Q: The target is an Ig-like domain-containing protein from Trichococcus, possibly just one domain of it: MMLFGIIRVYENQLYLYRLTENHYKAQTLLAYTDYWLKEHNKESTPENRIVPASLSFDEGSVHCVADASGKVTATVTLQNAYSETLVVEILSPQ

The starting binder is a nanobody, numbered sequentially along its chain: QVQLVESGGGLVQAGGSLRLSCAASRSISTPILMGWYRQAPGKQRELVADIFNVGITVYADSVKGRFTIARDNAKNTAYLQMNSLKPEDTAVYYCNARWDGPDGLNLWGQGTQVTVSS

In silico complex, binder last:
Amino acid sequence: MMLFGIIRVYENQLYLYRLTENHYKAQTLLAYTDYWLKEHNKESTPENRIVPASLSFDEGSVHCVADASGKVTATVTLQNAYSETLVVEILSPQ
Amino acid sequence: QVQLVESGGGLVQAGGSLRLSCAASRSISTPILMGWYRQAPGKQRELVADIFNVGITVYADSVKGRFTIARDNAKNTAYLQMNSLKPEDTAVYYCNARWDGPDGLNLWGQGTQVTVSS
């Protein structure tokens, strides 16, 4: 019983570490995507926004969907299929 | 005055390769982003590849796996290796360099014609 409890604790710690690592990698790609989008849209208008449907990184890809208000839903998918979504509000001169 | 000097375009048969170069002249700082965009006749200019000063690379899906972007920060120069070229890659390719900060420059090259024949 006590040995199984120790093994369970290690398994939970490994799971949390892997989840934390995936989250960190995903947040990193989303941060680069956020910066890229804002940098490329500093002087854009709603009609001229530059929002590629996808940005491909070595560690994963980010798919972007823009709405009319300038909100971009960015979904990162890592090579191991772990996925996260961020909403980016493009700072338009509007 | 900082200028972007582009080279490496031309005519190539489908399946062939080209390498583009772009150098930022006389700059005392390293651009945060260097990259290429392309514009085919009647189309909007679109991202091809971009590279951050720290080496993180970004590609359009249509070129991922065929094109490779790299940079040499000591020379403020970026390179785009284009392999397995298709007629659909035919366009004028523009180098872009961006410096960080509120007064950061955003410079475009003159454009380099790439023509891929079938």
């Amino acid at each position: 019983m006590m040995l199984f409890g120790i093994i369970r604790v290690y398994e939970n710690q490994l799971y949390l570490y892997r989840l934390t690592e995936n989250h960190y990698k995903a947040q990193t790609l989303l941060a680069y995507t956020d910066y890229w989008l804002k940098e490329h849209n500093k002087e854009s208008t709603p009609e001229n926004r530059i929002v590629p449907a996808s940005l491909s990184f070595d560690e994963g890809s980010v798919h972007c969907v823009a709405d009319a208000s300038g909100k971009v839903t960015a979904t990162v998918t890592l090579q191991n299929a772990y996925s996260e979504t961020l909403v980016v509000e493009i700072l338009s001169p509007q | 005055q900082v200028q972007l000097v582009e080279s490496g375009g031309g005519l190539v048969q489908a399946g062939g390769s080209l390498r583009l170069s772009c150098a930022a002249s006389r700059s005392i700082s390293t651009p945060i982003l260097m990259g290429w965009y392309r514009q085919a006749p009647g189309k909007q200019r679109e991202l091809v590849a971009d590279i951050f000063n720290v080496g993180i690379t970004v590609y359009a899906d249509s070129v991922k796996g065929r094109f490779t972007i790299a940079r040499d920060n000591a020379k403020n120069t970026a390179y785009l290796q284009m392999n397995s070229l298709k007629p659909e890659d035919t366009a004028v390719y523009y180098c872009n360099a961006r410096w960080d900060g509120p007064d950061g420059l955003n410079l475009w090259g003159q454009g380099t014609q790439v023509t891929v024949s079938s």

A: All structures and outcomes here are computed rather than measured, with each effect judged by comparing predicted interfaces.

Q: The first trial changes the binder's F to A at position 52 and R to T at position 98. What happens?

A: Binding is predicted to weaken greatly. In CDR2, F52 rests against the target's Y32 and Y35. In CDR3, R98 forms a salt bridge with target E39 and hydrogen bonds to its backbone and to H40. The variant cannot be placed reliably, plausibly because it gives up both an aromatic ring and a positive charge.

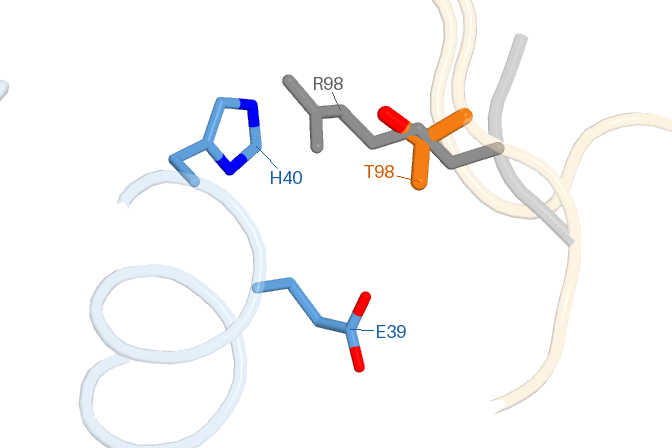
R to T at position 98 near target E39 and H40, with the old side chain gray, the new one orange and target residues blue. Throughout, dashed lines are the polar contacts of just the one model drawn; the text counts only contacts that most of the models share.

Q: What about V to A at position 54 with R to K at position 98?

A: This is expected to hurt badly, and no dependable binding arrangement emerges. Lysine keeps the charge but lacks arginine's branched hydrogen-bonding tip, while alanine offers less surface to target Y32 than V54 does. Either could be responsible.

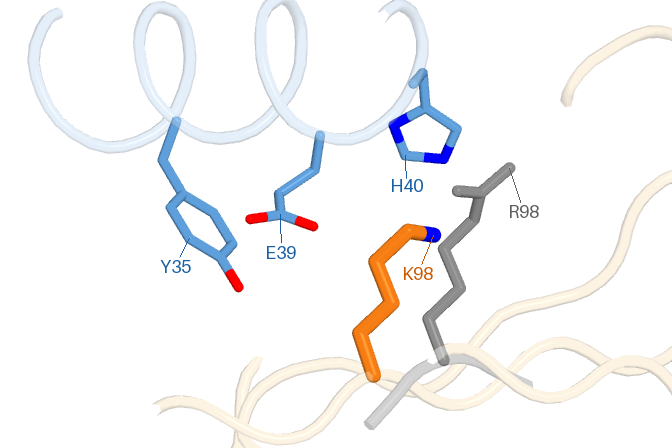
R to K at position 98, with target Y35, E39 and H40.

Q: And I to Q at position 32 with Y to L at position 59?

A: The modelled interaction gets much weaker, leaving the binder's placement uncertain. Polar glutamine may poorly replace I32 of CDR1 against target Y35. Binder Y59 bonds to target S56 backbone to backbone, which leucine could also do, so that contact suggests no obvious cause.

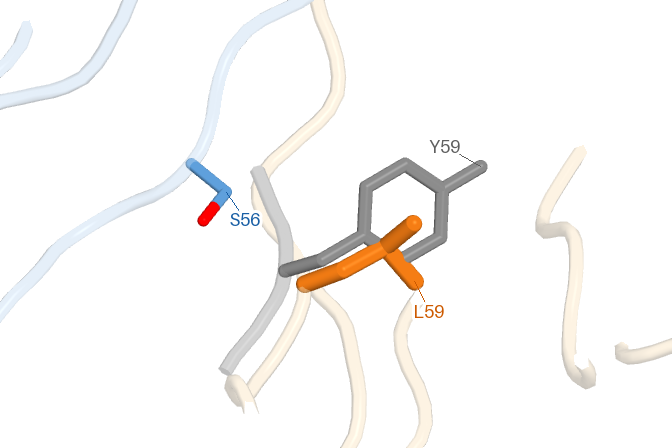
Y to L at position 59, beside target S56.

Q: How does V to F at position 58 fare with Y to S at position 59?

A: It is expected to be a weaker binder. V58 lies against target L55 and F57, whereas phenylalanine meets W36, P52 and L55 as the binder shifts. The binder gains contacts with target W36 and H40, but loses position 59's backbone bond and D61's hydrogen bonds to target S54 and S56. The larger ring may pull it away from that strand.

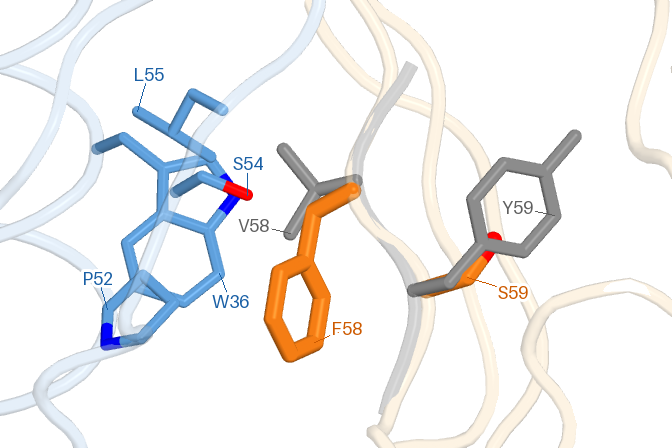
V to F at position 58 and Y to S at position 59, with the old binder laid onto the new pose near target W36, P52, S54 and L55.

Q: Suppose we change L to F at position 33 and V to M at position 58?

A: The pair is predicted to be damaging. L33 only grazes target Y35, W36, E39 and H40, while phenylalanine presses against them, and M58 adds target W36 to valine's partners. However, binder R98 loses its salt bridge and D100 its hydrogen bond to target Y35. Extra packing apparently fails to repay those polar losses.

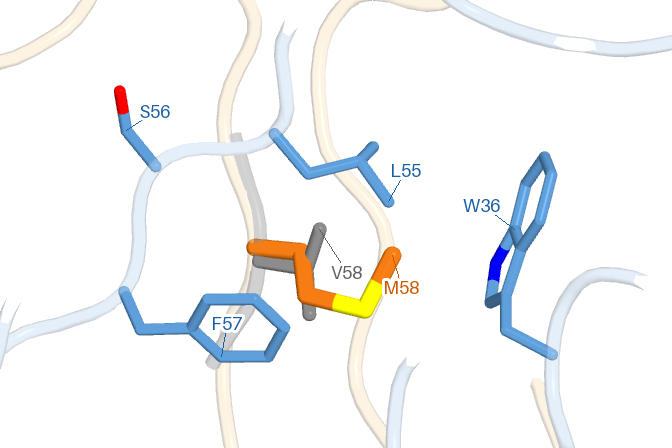
V to M at position 58, among target W36, L55, S56 and F57.

Q: What of D to P at position 50 with D to Y at position 100?

A: Predicted binding weakens sharply, with no trustworthy placement. These aspartates hydrogen-bond to target W36 and Y35, respectively. Proline cannot make that side-chain bond and may distort the binder's strand, while tyrosine may be too bulky at 100.

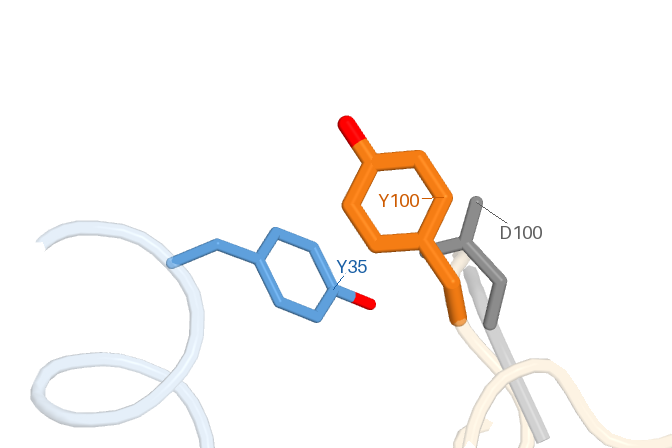
D to Y at position 100 near target Y35, with the variant laid onto the earlier design's pose.

Q: Next, F to H at position 52 and R to G at position 98?

A: A far weaker binder is expected, and its position is unresolved. Histidine is a smaller, more polar partner for the target's tyrosines, and glycine has no side chain to reach target E39 or H40.

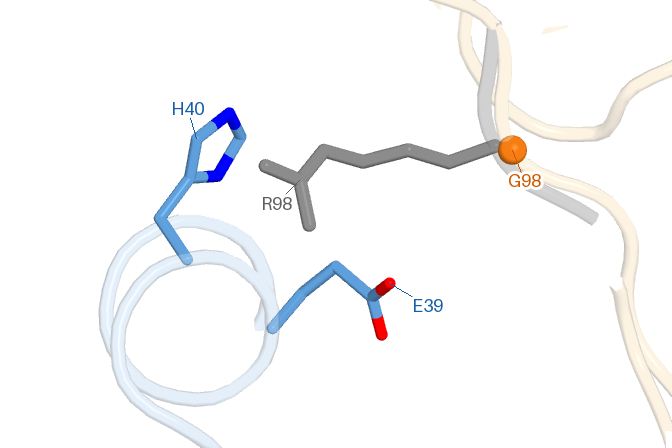
R to G at position 98 near target E39 and H40, with the variant laid onto the earlier design's pose.

Q: How about D to A at position 50 and D to S at position 100?

A: These edits are predicted to be very damaging, and the complex is not modelled reliably. The shorter side chains probably sacrifice the hydrogen bonds to target W36 and Y35 without offering anything in exchange.

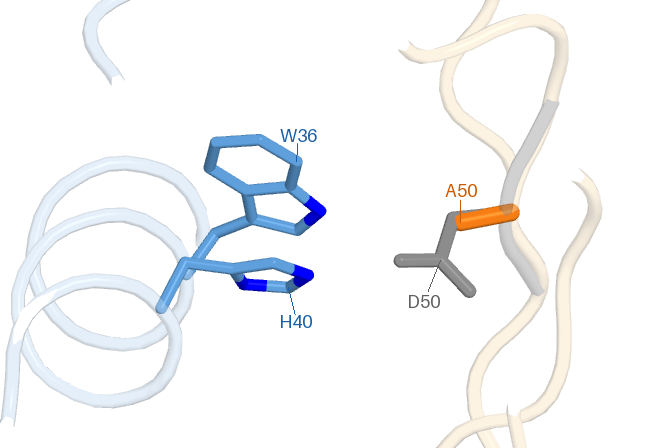
D to A at position 50 near target W36 and H40, with the variant laid onto the earlier design's pose.

Q: What follows from F to I at position 52 and I to V at position 56?

A: The modelled interaction becomes far weaker, without a settled arrangement. Both positions stay hydrophobic, but 52 loses its flat ring, and 56, which touches target Y32 and F57, gets shorter. Hydrophobicity alone seems insufficient here.

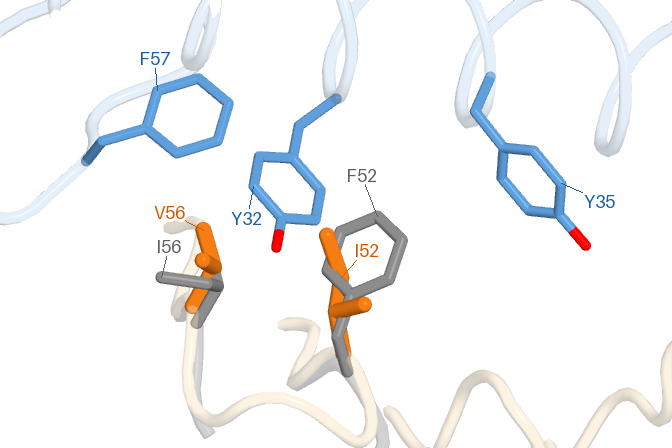
F to I at position 52 and I to V at position 56 near target Y32, Y35 and F57, with the variant laid onto the earlier design's pose.

Q: And I to T at position 56 with D to N at position 100?

A: They are expected to hurt greatly. T56 keeps both aromatic partners and adds a hydrogen bond to target Y32, but N100 scarcely reaches target Y35. Losing aspartate's bond, or placing a hydroxyl between aromatic rings, may outweigh the gain.

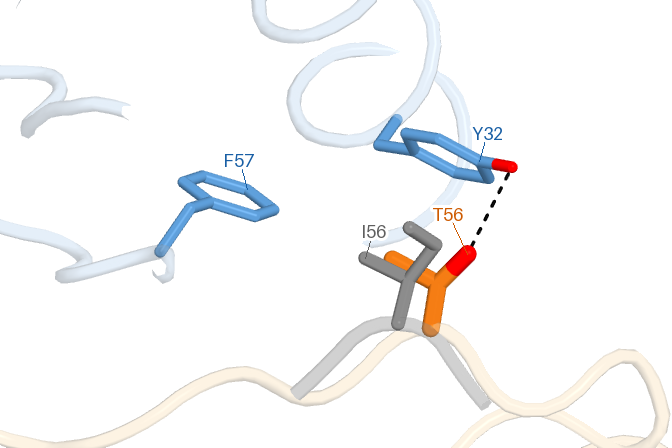
I to T at position 56, with target Y32 and F57.

Q: What about D to S at position 50 and F to L at position 52?

A: This is predicted to weaken binding severely, leaving no credible placement. Serine may fall short of target W36, and leucine cannot reproduce a ring's fit against Y32 and Y35.

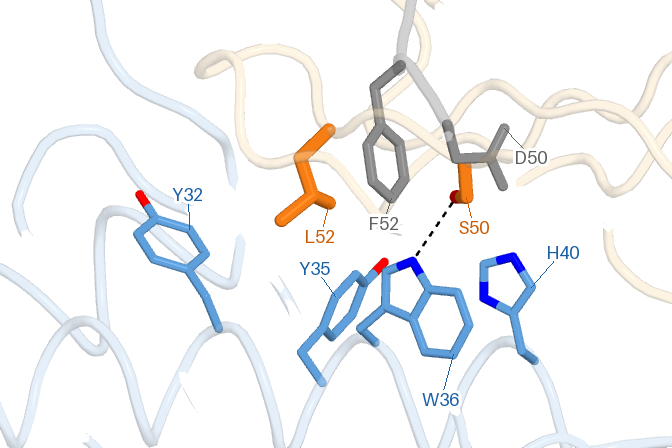
D to S at position 50 and F to L at position 52, near target Y32, Y35, W36 and H40.

Q: How does I to V at position 56 fare with V to L at position 58?

A: The pair is predicted to be advantageous and is carried forward in the best design so far. V56 retains target Y32 and F57, while L58 keeps F57 and trades L55 for W36. Phenylalanine and methionine also reach W36, so leucine's merit may be doing so without disturbing other contacts. The credit cannot be divided between these edits.

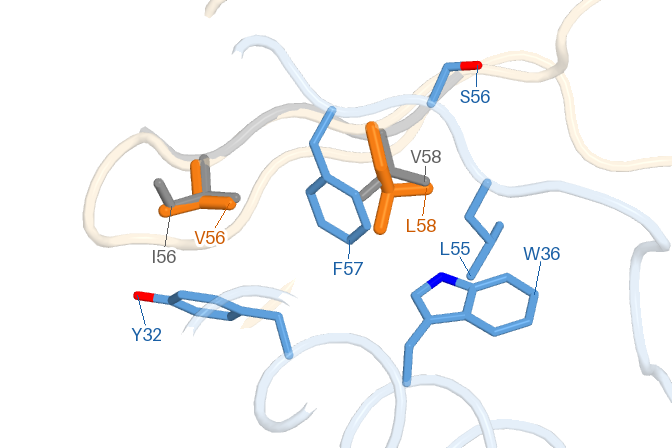
I to V at position 56 and V to L at position 58, with target Y32, W36, L55, S56 and F57.

Q: On that design, what about V to Y at position 54 and R to H at position 98?

A: It is expected to be a much weaker binder, with no clear docking position. Tyrosine may crowd target Y32, and histidine, short and mostly neutral, is unlikely to preserve the salt bridge to target E39.

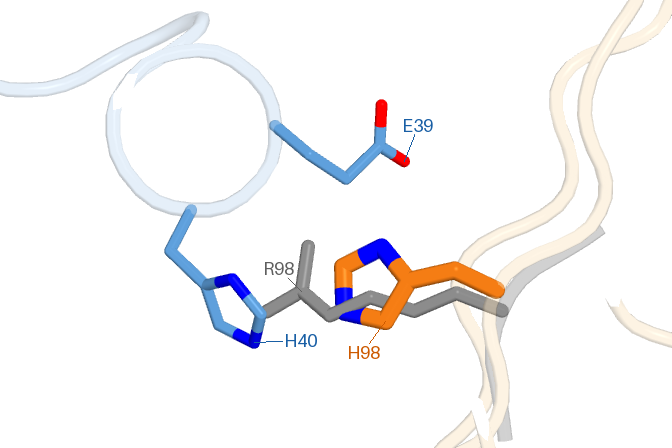
R to H at position 98, beside target E39 and H40.

Q: And I to M at position 32 with Y to F at position 59?

A: These are predicted to be tolerated, with essentially no change, and are not kept. Methionine still covers target Y35, against which binder D100 now also rests. F59 preserves the backbone bond to target S56, so tyrosine's hydroxyl appears dispensable.

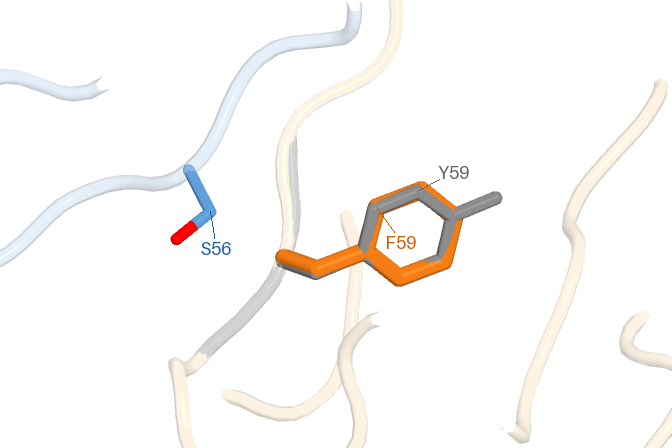
Y to F at position 59, beside target S56.

Q: What happens with D to Y at position 50 and T to S at position 57?

A: The modelled interaction gets stronger, and both edits join the best design so far. In place of aspartate's bond to target W36, tyrosine lies against W36 and H40 and hydrogen-bonds to H40. Binder L33, Y37 and L47 gain packing, though Y37 loses its hydrogen bond to target H40 and K64 its bond to the backbone of target F57. Position 57 only brushes the target before and after, so tyrosine is the likelier cause, though it is not isolated.

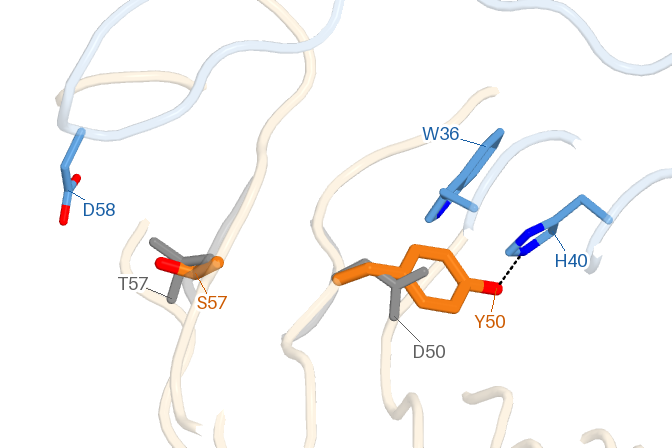
D to Y at position 50 and T to S at position 57, with target W36, H40 and D58.

Q: From there, F to I at position 52 and V to F at position 56?

A: Expected binding falls steeply, and the placement is unreliable. A ring at 56 apparently cannot compensate for removing the one at 52, and it may crowd target Y32 and F57.

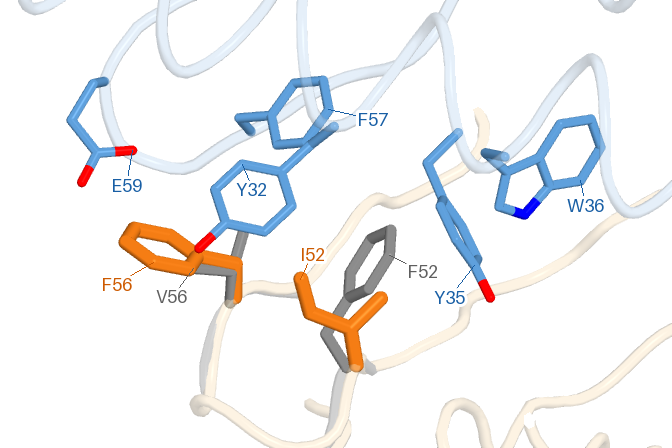
F to I at position 52 and V to F at position 56 near target Y32, Y35, W36 and F57, with the variant laid onto the earlier design's pose.

Q: What of V to T at position 56 with L to V at position 58?

A: This is expected to hurt considerably, with no convincing complex. Threonine again puts a polar group by target Y32 and F57, while the shorter valine probably loses reach to W36.

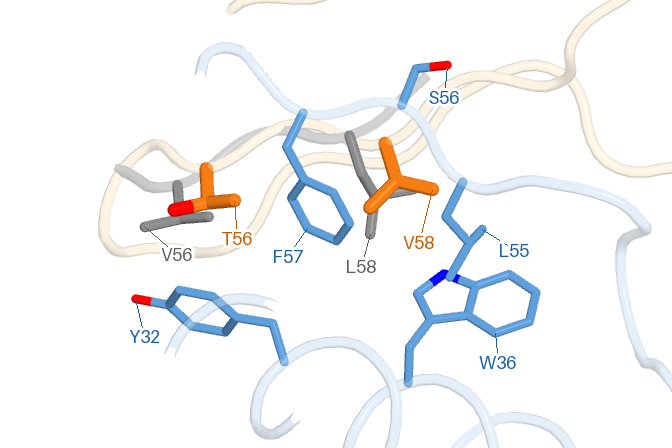
V to T at position 56 and L to V at position 58, with target Y32, W36, L55, S56 and F57.

Q: And V to I at position 56 with S to T at position 57?

A: Restoring these starting residues is predicted to be highly damaging. Both positions keep the same neighbors, while binder K64 regains its bond to target F57's backbone and loses its salt bridge to D58. The contacts hardly explain so large a drop.

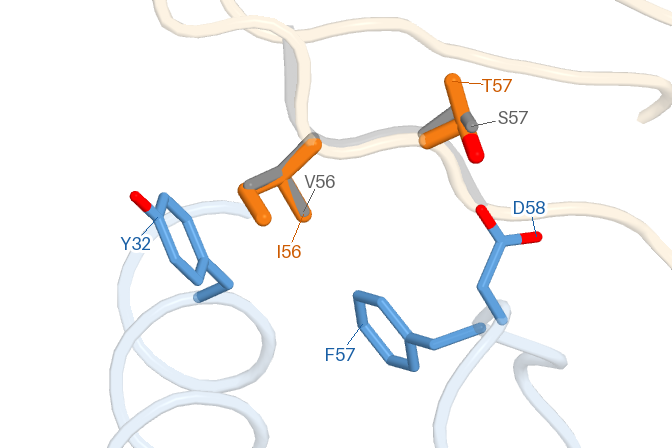
V to I at position 56 and S to T at position 57, with target Y32, F57 and D58.

Q: How about V to P at position 56 and G to N at position 101?

A: The edits are predicted to weaken binding. Proline still touches target Y32 and F57, but binder V54 loses contact with Y32. N101 lacks glycine's backbone hydrogen bond to target K42. Both substitutions restrict the backbone, which may reshape these loops.

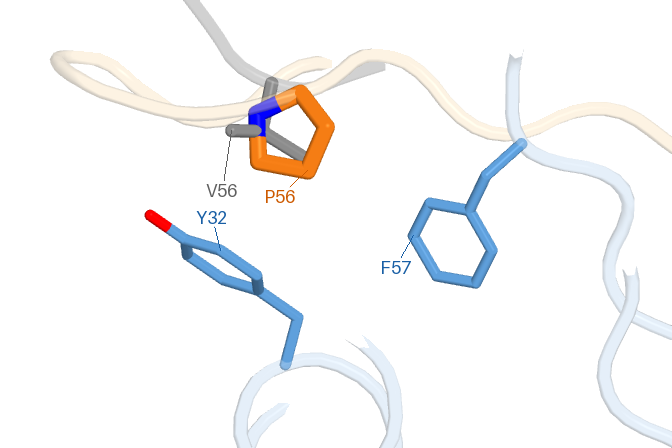
V to P at position 56, with target Y32 and F57.

Q: Which design is best overall?

A: It carries D to Y at position 50, I to V at position 56, T to S at position 57 and V to L at position 58. Its interface is modelled confidently, and it is expected to be a far stronger binder than the start.

Its sequence is: QVQLVESGGGLVQAGGSLRLSCAASRSISTPILMGWYRQAPGKQRELVAYIFNVGVSLYADSVKGRFTIARDNAKNTAYLQMNSLKPEDTAVYYCNARWDGPDGLNLWGQGTQVTVSS

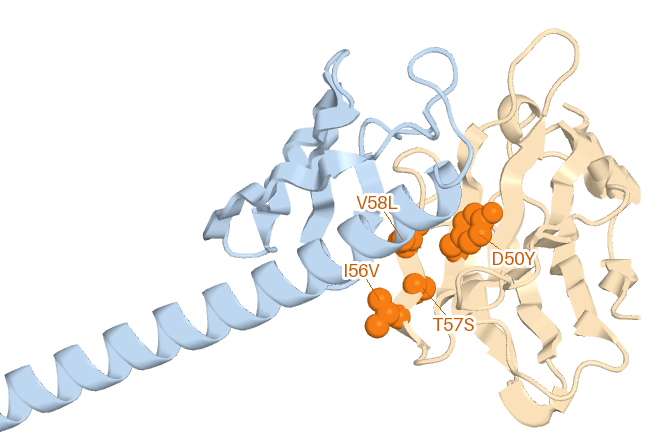
The final complex, with the target pale blue, the binder pale orange and side chains that differ from the start as orange spheres.

Q: What does this target want from a binder?

A: The predictions favor covering the target's Y32, Y35, W36, H40 and F57 with aromatic binder residues at 50 and 52, small hydrophobic ones at 54 and 56, leucine at 58, and isoleucine or methionine at 32. Around that core, they favor binder R98 for target E39 and H40, D100 for Y35, and G101 for K42. Along the target's strand, binder D61 bonds to S54 and S56, position 59's backbone pairs with S56, and K64 reaches D58.

Because edits come in pairs, individual preferences remain inferences. The predictions argue against replacing F52 or R98, putting threonine at 56, restoring I56 and T57 together, or adding bulk at the expense of polar contacts.